Designing a minibinder against a Chloroflexota transposase family protein

The target is a transposase family protein from Chloroflexota, or possibly one domain of it. Its site consists of an exposed strand edge and a neighboring hydrophobic patch bordered by charged residues.

Target sequence: MMAMERSPFLPLPEGMVIGQVEITAAQLTVEVISTQPFARCPTCGSSSDHVHCQYQRTVYDVPCGGRSVVLQLRVRKFACWTATCPRKVFAERLPELVQPWARVSNRLLEEVKALGLAATASVSERLAPRLGMQVKASTHLALPACHPFPS

Starting binder, 82 residues: ETISANIIHGDQVVRAKGDDTVETVKDIDGVEITILSDNIAEATYNGRTAVFKLNDPSMSEKKLSEYVKAFIEIFRYLFLRQ

Computed backbone of the complex, before any changes:
Amino acid sequence: MMAMERSPFLPLPEGMVIGQVEITAAQLTVEVISTQPFARCPTCGSSSDHVHCQYQRTVYDVPCGGRSVVLQLRVRKFACWTATCPRKVFAERLPELVQPWARVSNRLLEEVKALGLAATASVSERLAPRLGMQVKASTHLALPACHPFPS
Amino acid sequence: ETISANIIHGDQVVRAKGDDTVETVKDIDGVEITILSDNIAEATYNGRTAVFKLNDPSMSEKKLSEYVKAFIEIFRYLFLRQ
């Protein structure tokens, strides 16, 4: 019953809920809030419920209805209190949504990979700069600000 | 031009029963929109429901069609895309 939060079609991990949503002509911005009671230390595997701090993380997701989509993740770092573990603080991980340090959701990454497979290598190389200016952030080129155009 | 809303999670929604507060709302792609109050609306599709609380009081000024379109786009993103 701990996962009795609404489970929308959006593939959010358990413990993630939607907060504020903003829509403009060009962009949909979705606040995603972590309410997970525990996080596992990536070094020792121990569960922690000791929240160290909160921070915001911006992740681009697949476009919707002609609008770019930006996820504003409100997530936490946890303290690891396992005495034998050298890690003192760790960020919670969201493996179903986004990889650590990624600025692109897992599903947007898969869409970019699929697009690359549908194009020839030479065509992909010529188009990548123009395509990378919008939503299709290049995952191997350090995501260069795939965000909405200025009004 | 900017429409802002909060998703209300289920235990905070008060819904009038037997009330004909259902506004006439266009059924676009099978999404049904019901106005629950001045700034609260419910979207339903295939048994999936989301409740939106608008941060802008202009809903009470009867600009419903603009907000309905925004609700549908938000609902499609949050609940109909996989």
């Amino acid at each position: 019953m701990m996962a009795m939060e609404r489970s929308p079609f959006l593939p959010l991990p358990e413990g993630m809920v939607i907060g504020q949503v903003e829509i403009t002509a060009a962009q949909l911005t979705v606040e995603v809030i972590s309410t997970q009671p525990f996080a596992r230390c990536p070094t020792c595997g121990s569960s922690s419920d000791h929240v160290h701090c909160q921070y915001q993380r911006t992740v681009y997701d697949v476009p919707c209805g002609g609008r770019s989509v930006v996820l504003q993740l409100r997530v936490r770092k946890f303290a690891c209190w396992t005495a034998t573990c050298p890690r003192k603080v760790f960020a919670e991980r969201l493996p179903e949504l986004v990889q650590p340090w990624a600025r692109v959701s897992n599903r947007l990454l898969e869409e970019v990979k699929a697009l690359g497979l549908a194009a020839t290598a030479s065509v992909s190389e010529r188009l990548a700069p123009r395509l990378g200016m919008q939503v299709k952030a290049s995952t191997h080129l350090a995501l260069p600000a795939c965000h909405p155009f200025p009004s | 031009e900017t429409i802002s809303a909060n998703i209300i999670h289920g235990d905070q929604v008060v819904r009038a029963k037997g009330d004909d507060t259902v506004e006439t709302v266009k059924d676009i792609d099978g999404v049904e929109i019901t106005i629950l109050s001045d700034n609260i609306a419910e979207a339903t599709y295939n048994g999936r429901t989301a409740v939106f609380k608008l941060n802008d009081p202009s809903m009470s000024e009867k600009k419903l069609s603009e907000y309905v379109k925004a609700f549908i786009e938000i609902f499609r993103y949050l609940f109909l895309r996989q």

Every structure and binding outcome here is computed, not measured. In the starting model, the binder's first strand pairs with target G19 to I23, while its second helix lays I74, Y77 and L78 on the patch. Target residues are always marked as such; all others are the binder's. Each trial modifies the running best, initially the starting binder, and its swaps are kept only where stated.

Problem 1. E1 grazes target I23 and T24, while N6, R48 and L78 touch target Q20, P8 and I18, respectively. Does E1N/N6L/R48E/L78M improve recognition of the target?

Solution. No, predicted recognition worsens greatly. No reliable pose emerges, so the loss cannot be traced to one swap.

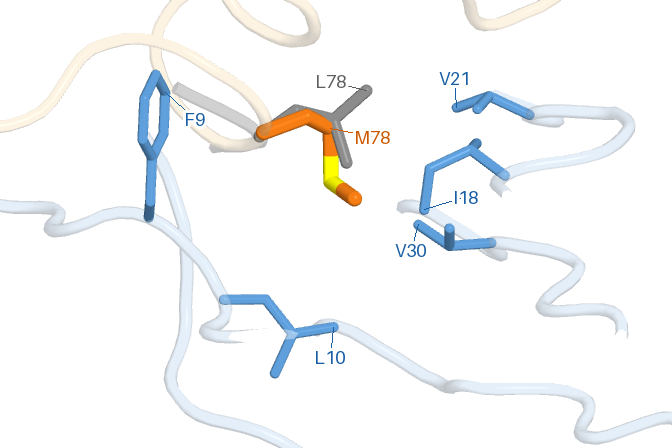
L78M near target F9, L10, I18, V21 and V30, with the old side chain gray, the new one orange and target residues blue. Only one of the repeated predictions is pictured each time, with dashes for its possible hydrogen bonds; a bond that most other predictions lack is treated as absent in the text.

Problem 2. I7 rests against target I18 and V21, H9 hydrogen-bonds to the backbone of target I18, and R48 meets target P8. Does I7V/H9F/R48E weaken the interaction?

Solution. Yes, the modelled interaction weakens, and the pose is uncertain. Valine's shorter reach and phenylalanine's lack of hydrogen-bonding ring nitrogens may contribute.

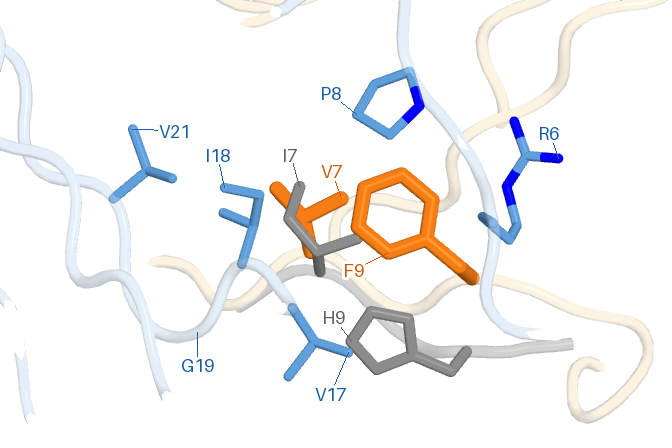
I7V/H9F laid onto the earlier pose, near target V17, I18, G19 and V21.

Problem 3. I74 sits against target V21 and I23, and R48 against target P8. E1 skims target I23 and T24, and L80 target F9. Does E1Q/R48A/I74L/L80V hold the target more firmly than the running best?

Solution. No, less firmly, by prediction. Leucine's different branching may fit the patch poorly, but there is no dependable pose to check.

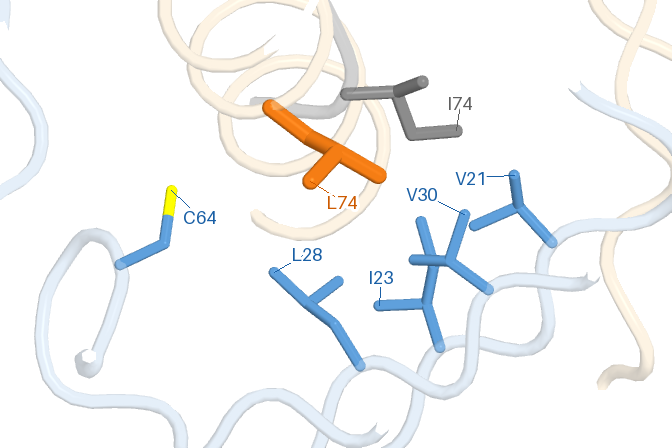
I74L beside target V21, I23 and L28.

Problem 4. S4 hydrogen-bonds to target Q20, L78 contacts target I18, and R81 brushes target F9. Is S4D/L78I/R81K predicted to give a better binder?

Solution. No, it is predicted to be far worse. Its placement is unresolved, though aspartate at position 4 could be repelled by nearby target E22.

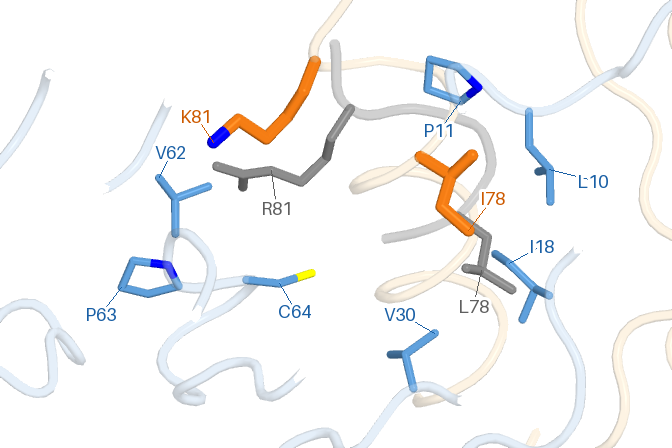
L78I/R81K near target L10, I18, V30 and C64.

Problem 5. S4 bonds to target Q20 and R81 grazes target F9. E73 touches target I23 and forms a salt bridge with target R67. What is the binding outcome of S4R/E73D/R81Q?

Solution. A predicted improvement, making this the running best. R4 lies along target Q20 and forms a salt bridge with target E22, D73 keeps the bridge to target R67, and Q81 meets target C64. N6 gains a hydrogen bond to the backbone of target Q20. The added charge pair plausibly helps, although no swap is tested alone.

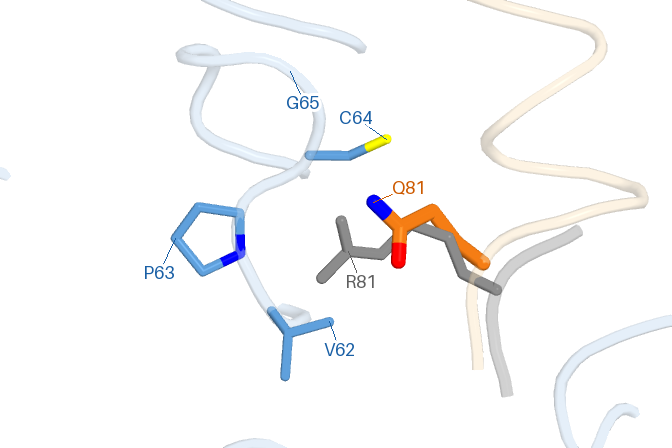
R81Q beside target V62, P63, C64 and G65.

Problem 6. R4 contacts target Q20 and E22, and F79 leans on target P8 and F9. Is R4H/F79L a good or bad idea for binding?

Solution. A bad idea: predicted binding drops sharply, with no trustworthy pose. Histidine, shorter and mostly neutral, probably cannot replace arginine's salt bridge.

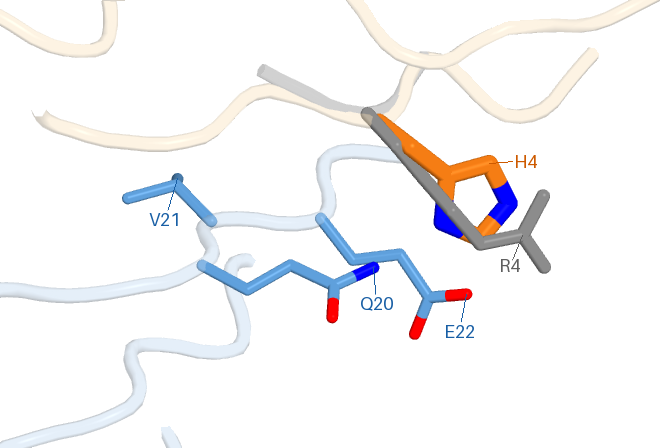
R4H beside target Q20, V21 and E22.

Problem 7. E1 lightly touches target I23 to A25, I74 covers target V21 and I23, and F79 meets target P8 and F9. Does E1D/I74R/F79V improve recognition?

Solution. No, computed recognition is much worse. The pose is uncertain, but burying arginine's charge among hydrophobic side chains would likely be costly.

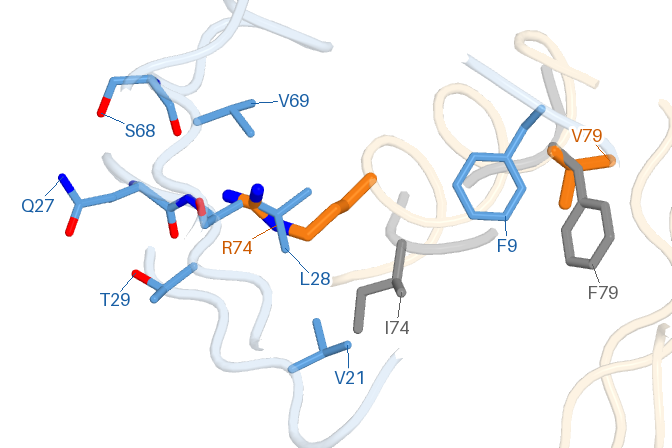
I74R/F79V laid onto the earlier pose, near target F9, V21, L28 and V69.

Problem 8. A5 pairs backbones with target V21, N55 hydrogen-bonds to target Q20, and I74 contacts target V21 and I23. Does A5H/N55T/I74L weaken the interaction?

Solution. Yes, the predicted interaction weakens severely, and no pose is convincing. Histidine may crowd the paired strands, though I74L also appears in an earlier losing variant.

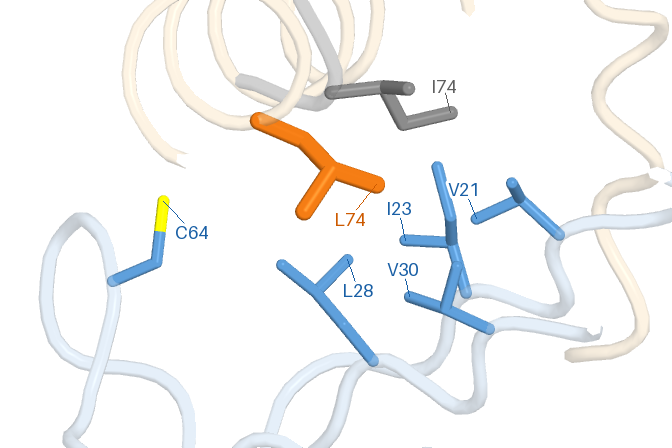
I74L near target V21, I23, V30 and C64.

Problem 9. In the running best, H9 has no lasting contact, L78 touches target I18, and Q81 touches target C64. Does H9M/L78I/Q81N leave the target more firmly bound?

Solution. No, much less firmly in the model. M9 stays unengaged, I78 only skims target P8 to L10, and N81 grazes target R107. N6 loses its hold on target Q20. Looser packing at the helix end may be responsible.

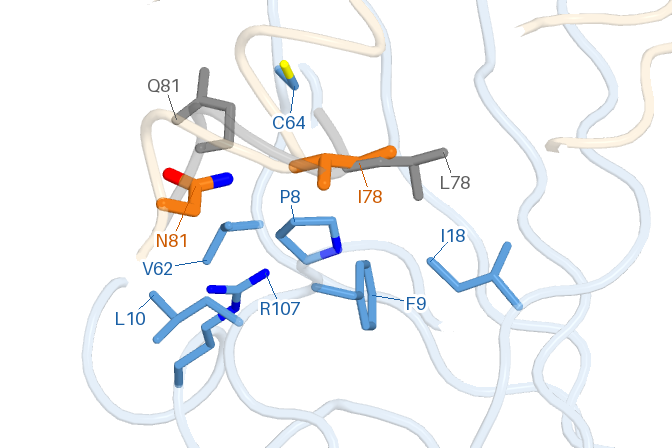
L78I/Q81N near target F9, I18, C64 and R107.

Problem 10. I3 both pairs backbones with target I23 and nestles against it. L78 meets target I18, and K26 has no steady partner. Is I3L/K26I/L78I predicted to bind better?

Solution. No, it is predicted worse, and the pose shifts. L3 keeps only the backbone bond, I26 stays free, and I78 moves to target P8 and F9. H9 gains a bond to target I18, but N6 and N55 lose theirs to target Q20. Branching seems to matter even when side-chain size is unchanged.

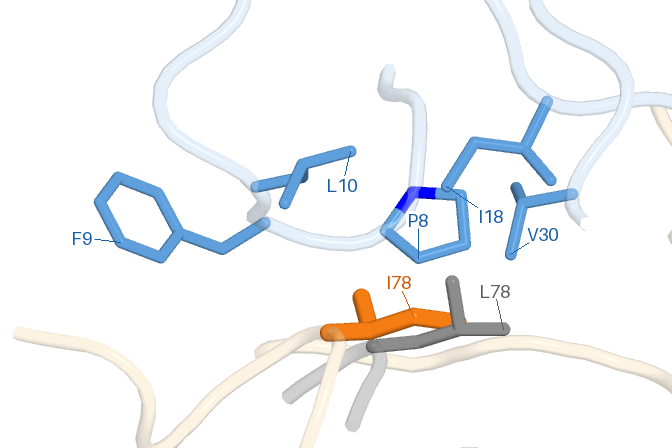
L78I near target P8, F9 and I18.

Problem 11. R4 bridges to target E22, I7 touches target I18 and V21, and R48 now lacks a stable contact. What does R4E/I7M/R48K do to binding?

Solution. It brings a large predicted reduction, without a reliable pose. Glutamate facing target E22 would likely turn attraction into repulsion.

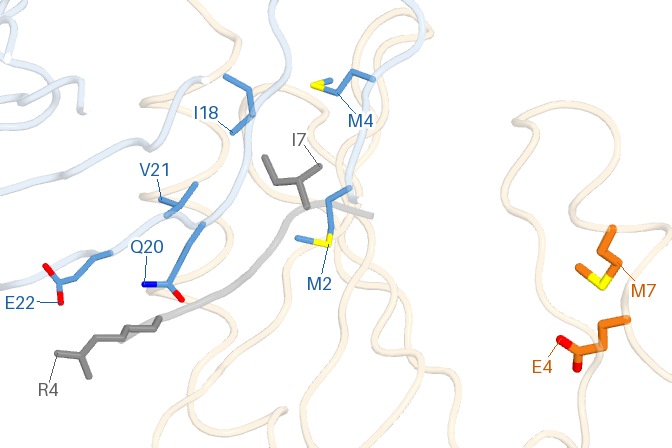
R4E/I7M laid onto the earlier pose, near target I18, Q20, V21 and E22.

Problem 12. A70 touches target I23, while the binder's Q12, T24 and I72 make no consistent contact. Is Q12D/T24E/A70Y/I72V a good or bad idea?

Solution. A good idea: predicted affinity rises, and all four swaps enter the running best. Y70 rests on target I23, the other three remain unengaged, and N6 loses its bond to the backbone of target Q20. The ring may cover that isoleucine better than a methyl group does, but its contribution is not isolated.

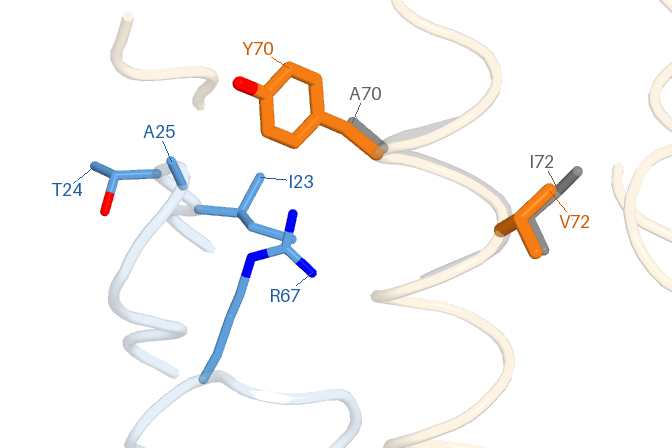
A70Y/I72V with target I23, T24, A25 and R67.

Problem 13. T2 lies against target E22 and T24, A5 pairs backbones with target V21, and Q82 is free. Does T2V/A5Q/Q82E confer better recognition?

Solution. No, modelled recognition worsens. The binder adopts a different pose, in which V2 and Q5 lack steady contacts and E82 merely brushes target F9. A larger residue at position 5 may disturb strand pairing.

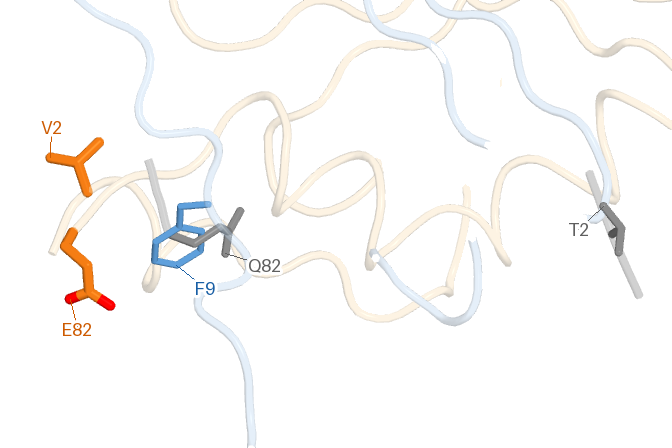
T2V/Q82E with target F9, the old binder laid onto the new pose.

Problem 14. Neither D11, in the first helix, nor S58, in a loop, consistently touches the target. Does D11E/S58E weaken the interaction?

Solution. No, the predicted interaction tightens, and this becomes the running best. Neither glutamate engages the target. Elsewhere, L78 gains contact with target V30 and N6 eases off target Q20. The contacts do not clearly explain the gain.

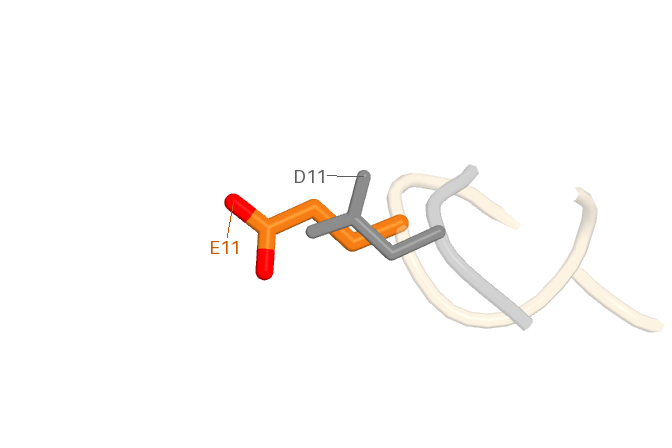
D11E, with the old binder laid onto the new pose and no target residue close enough to draw.

Problem 15. R4 bridges to target E22, and I7 touches target I18 while pairing backbones with target G19. Q81 and Q82 currently lack steady partners. Does R4Q/I7L/Q81F/Q82M grip the target more firmly?

Solution. No, the computed grip is less firm. In a shifted pose, L7 keeps those contacts, F81 meets target P13, M16, I18, V32 and L97, and M82 grazes target P11 to P13. However, Q4 trades the salt bridge for a hydrogen bond, and L78 leaves target V30. The new hydrophobic contacts apparently do not compensate.

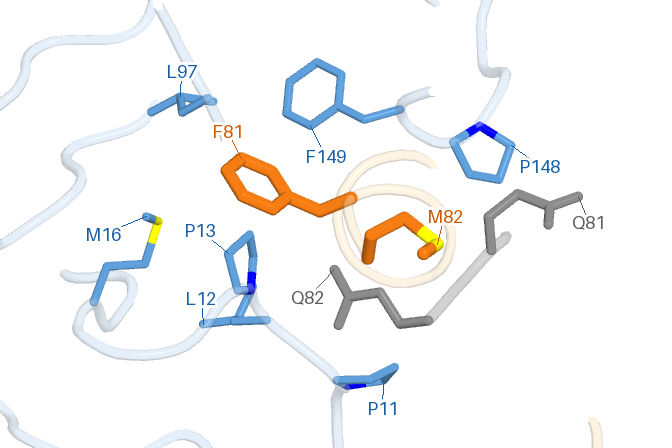
Q81F/Q82M near target P13, M16 and L97, the old binder laid onto the new pose.

Problem 16. I3 pairs with target I23, and I74 covers target V21 and I23. Y77 sits among target L10, L28, V30, C64 and V69 and hydrogen-bonds to target D61. Is I3M/I74V/Y77N predicted to give a better binder?

Solution. No, it is predicted far worse, with a shifted pose. M3 keeps the pairing and adds packing against target I23, but V74 moves to target C64, which N77 scarcely reaches. Removing the aromatic ring from its hydrophobic pocket is probably costly.

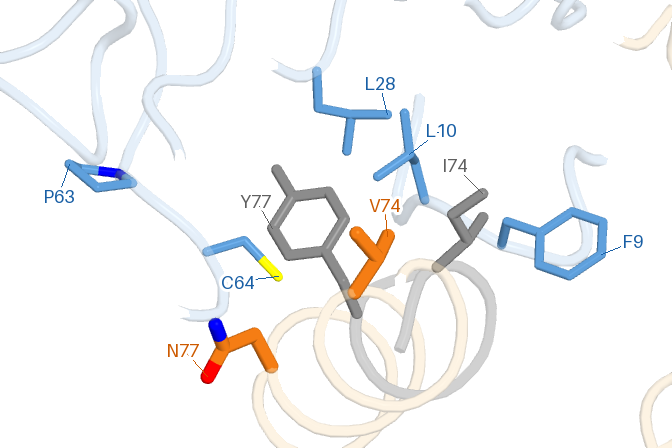
I74V/Y77N near target L10, L28 and C64, the old binder laid onto the new pose.

Problem 17. A5 pairs with target V21, N6 skims target G19 and Q20, D73 bridges to target R67, and Q82 is free. What is the binding outcome of A5Y/N6Q/D73Y/Q82V?

Solution. A large predicted reduction. Contacts at positions 5, 6 and 82 are unchanged. Y73 touches target I23 and hydrogen-bonds to target C64, G65 and R67, but the salt bridge is gone. R4 slips off target Q20, and Y77 off target V30. Lost charge pairing or added bulk may outweigh the new bonds.

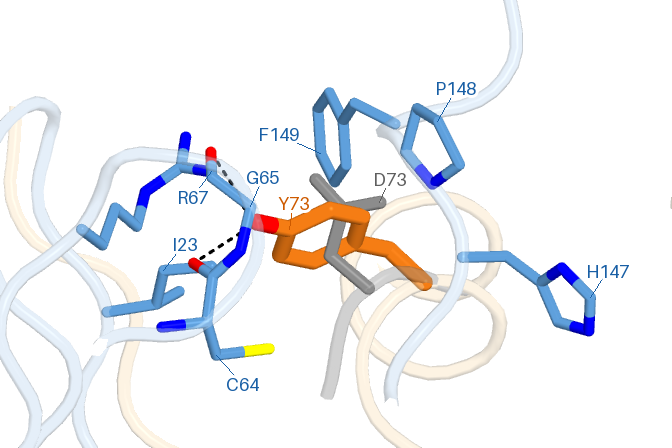
D73Y beside target I23, C64, G65 and R67.

Problem 18. E1 grazes target I23 to A25, and loop residue P57 has no stable contact. Is E1Q/P57I a good or bad idea?

Solution. A bad idea: expected binding falls steeply. Q1 still brushes the target and I57 stays free, but I7 loses its backbone bond to target G19. Proline may help brace the binder's fold, though the direct contacts offer little explanation.

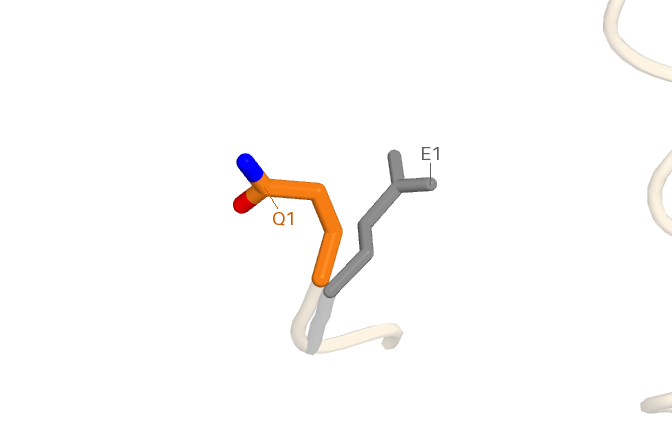
E1Q, with no target residue close enough to draw.

The best design comes from trial 14. It carries S4R/E73D/R81Q, Q12D/T24E/A70Y/I72V and D11E/S58E, has a confidently modelled interface, and is predicted to bind far better than the start.

Final sequence: ETIRANIIHGEDVVRAKGDDTVEEVKDIDGVEITILSDNIAEATYNGRTAVFKLNDPEMSEKKLSEYVKYFVDIFRYLFLQQ

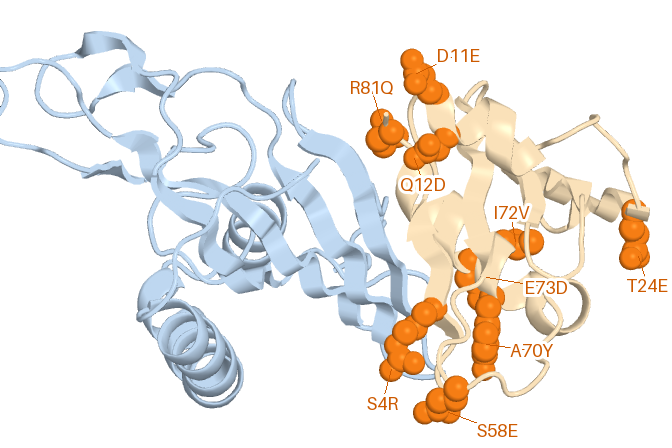
The final complex, with the target pale blue, the binder pale orange and side chains that differ from the start as orange spheres.

The predictions favor a binder strand whose backbone pairs with target I23, V21 and G19 through I3, A5 and I7, supported by hydrogen bonds from H9 and N55. They favor complementary charges at the borders: a long, positive R4 for target E22 and an acidic residue at position 73 for target R67. On the hydrophobic patch, they favor Y70 and I74 over target I23, L78 against target V30, and Y77 filling the pocket while bonding to target D61.

Because the swaps come in groups, the cautions are inferences. The predictions argue against giving up either salt bridge, enlarging A5, charging or reshaping I74, shrinking Y77, and replacing L78 with isoleucine. Extra contacts seem worth little when they disturb this arrangement, and even positions outside the interface may affect it.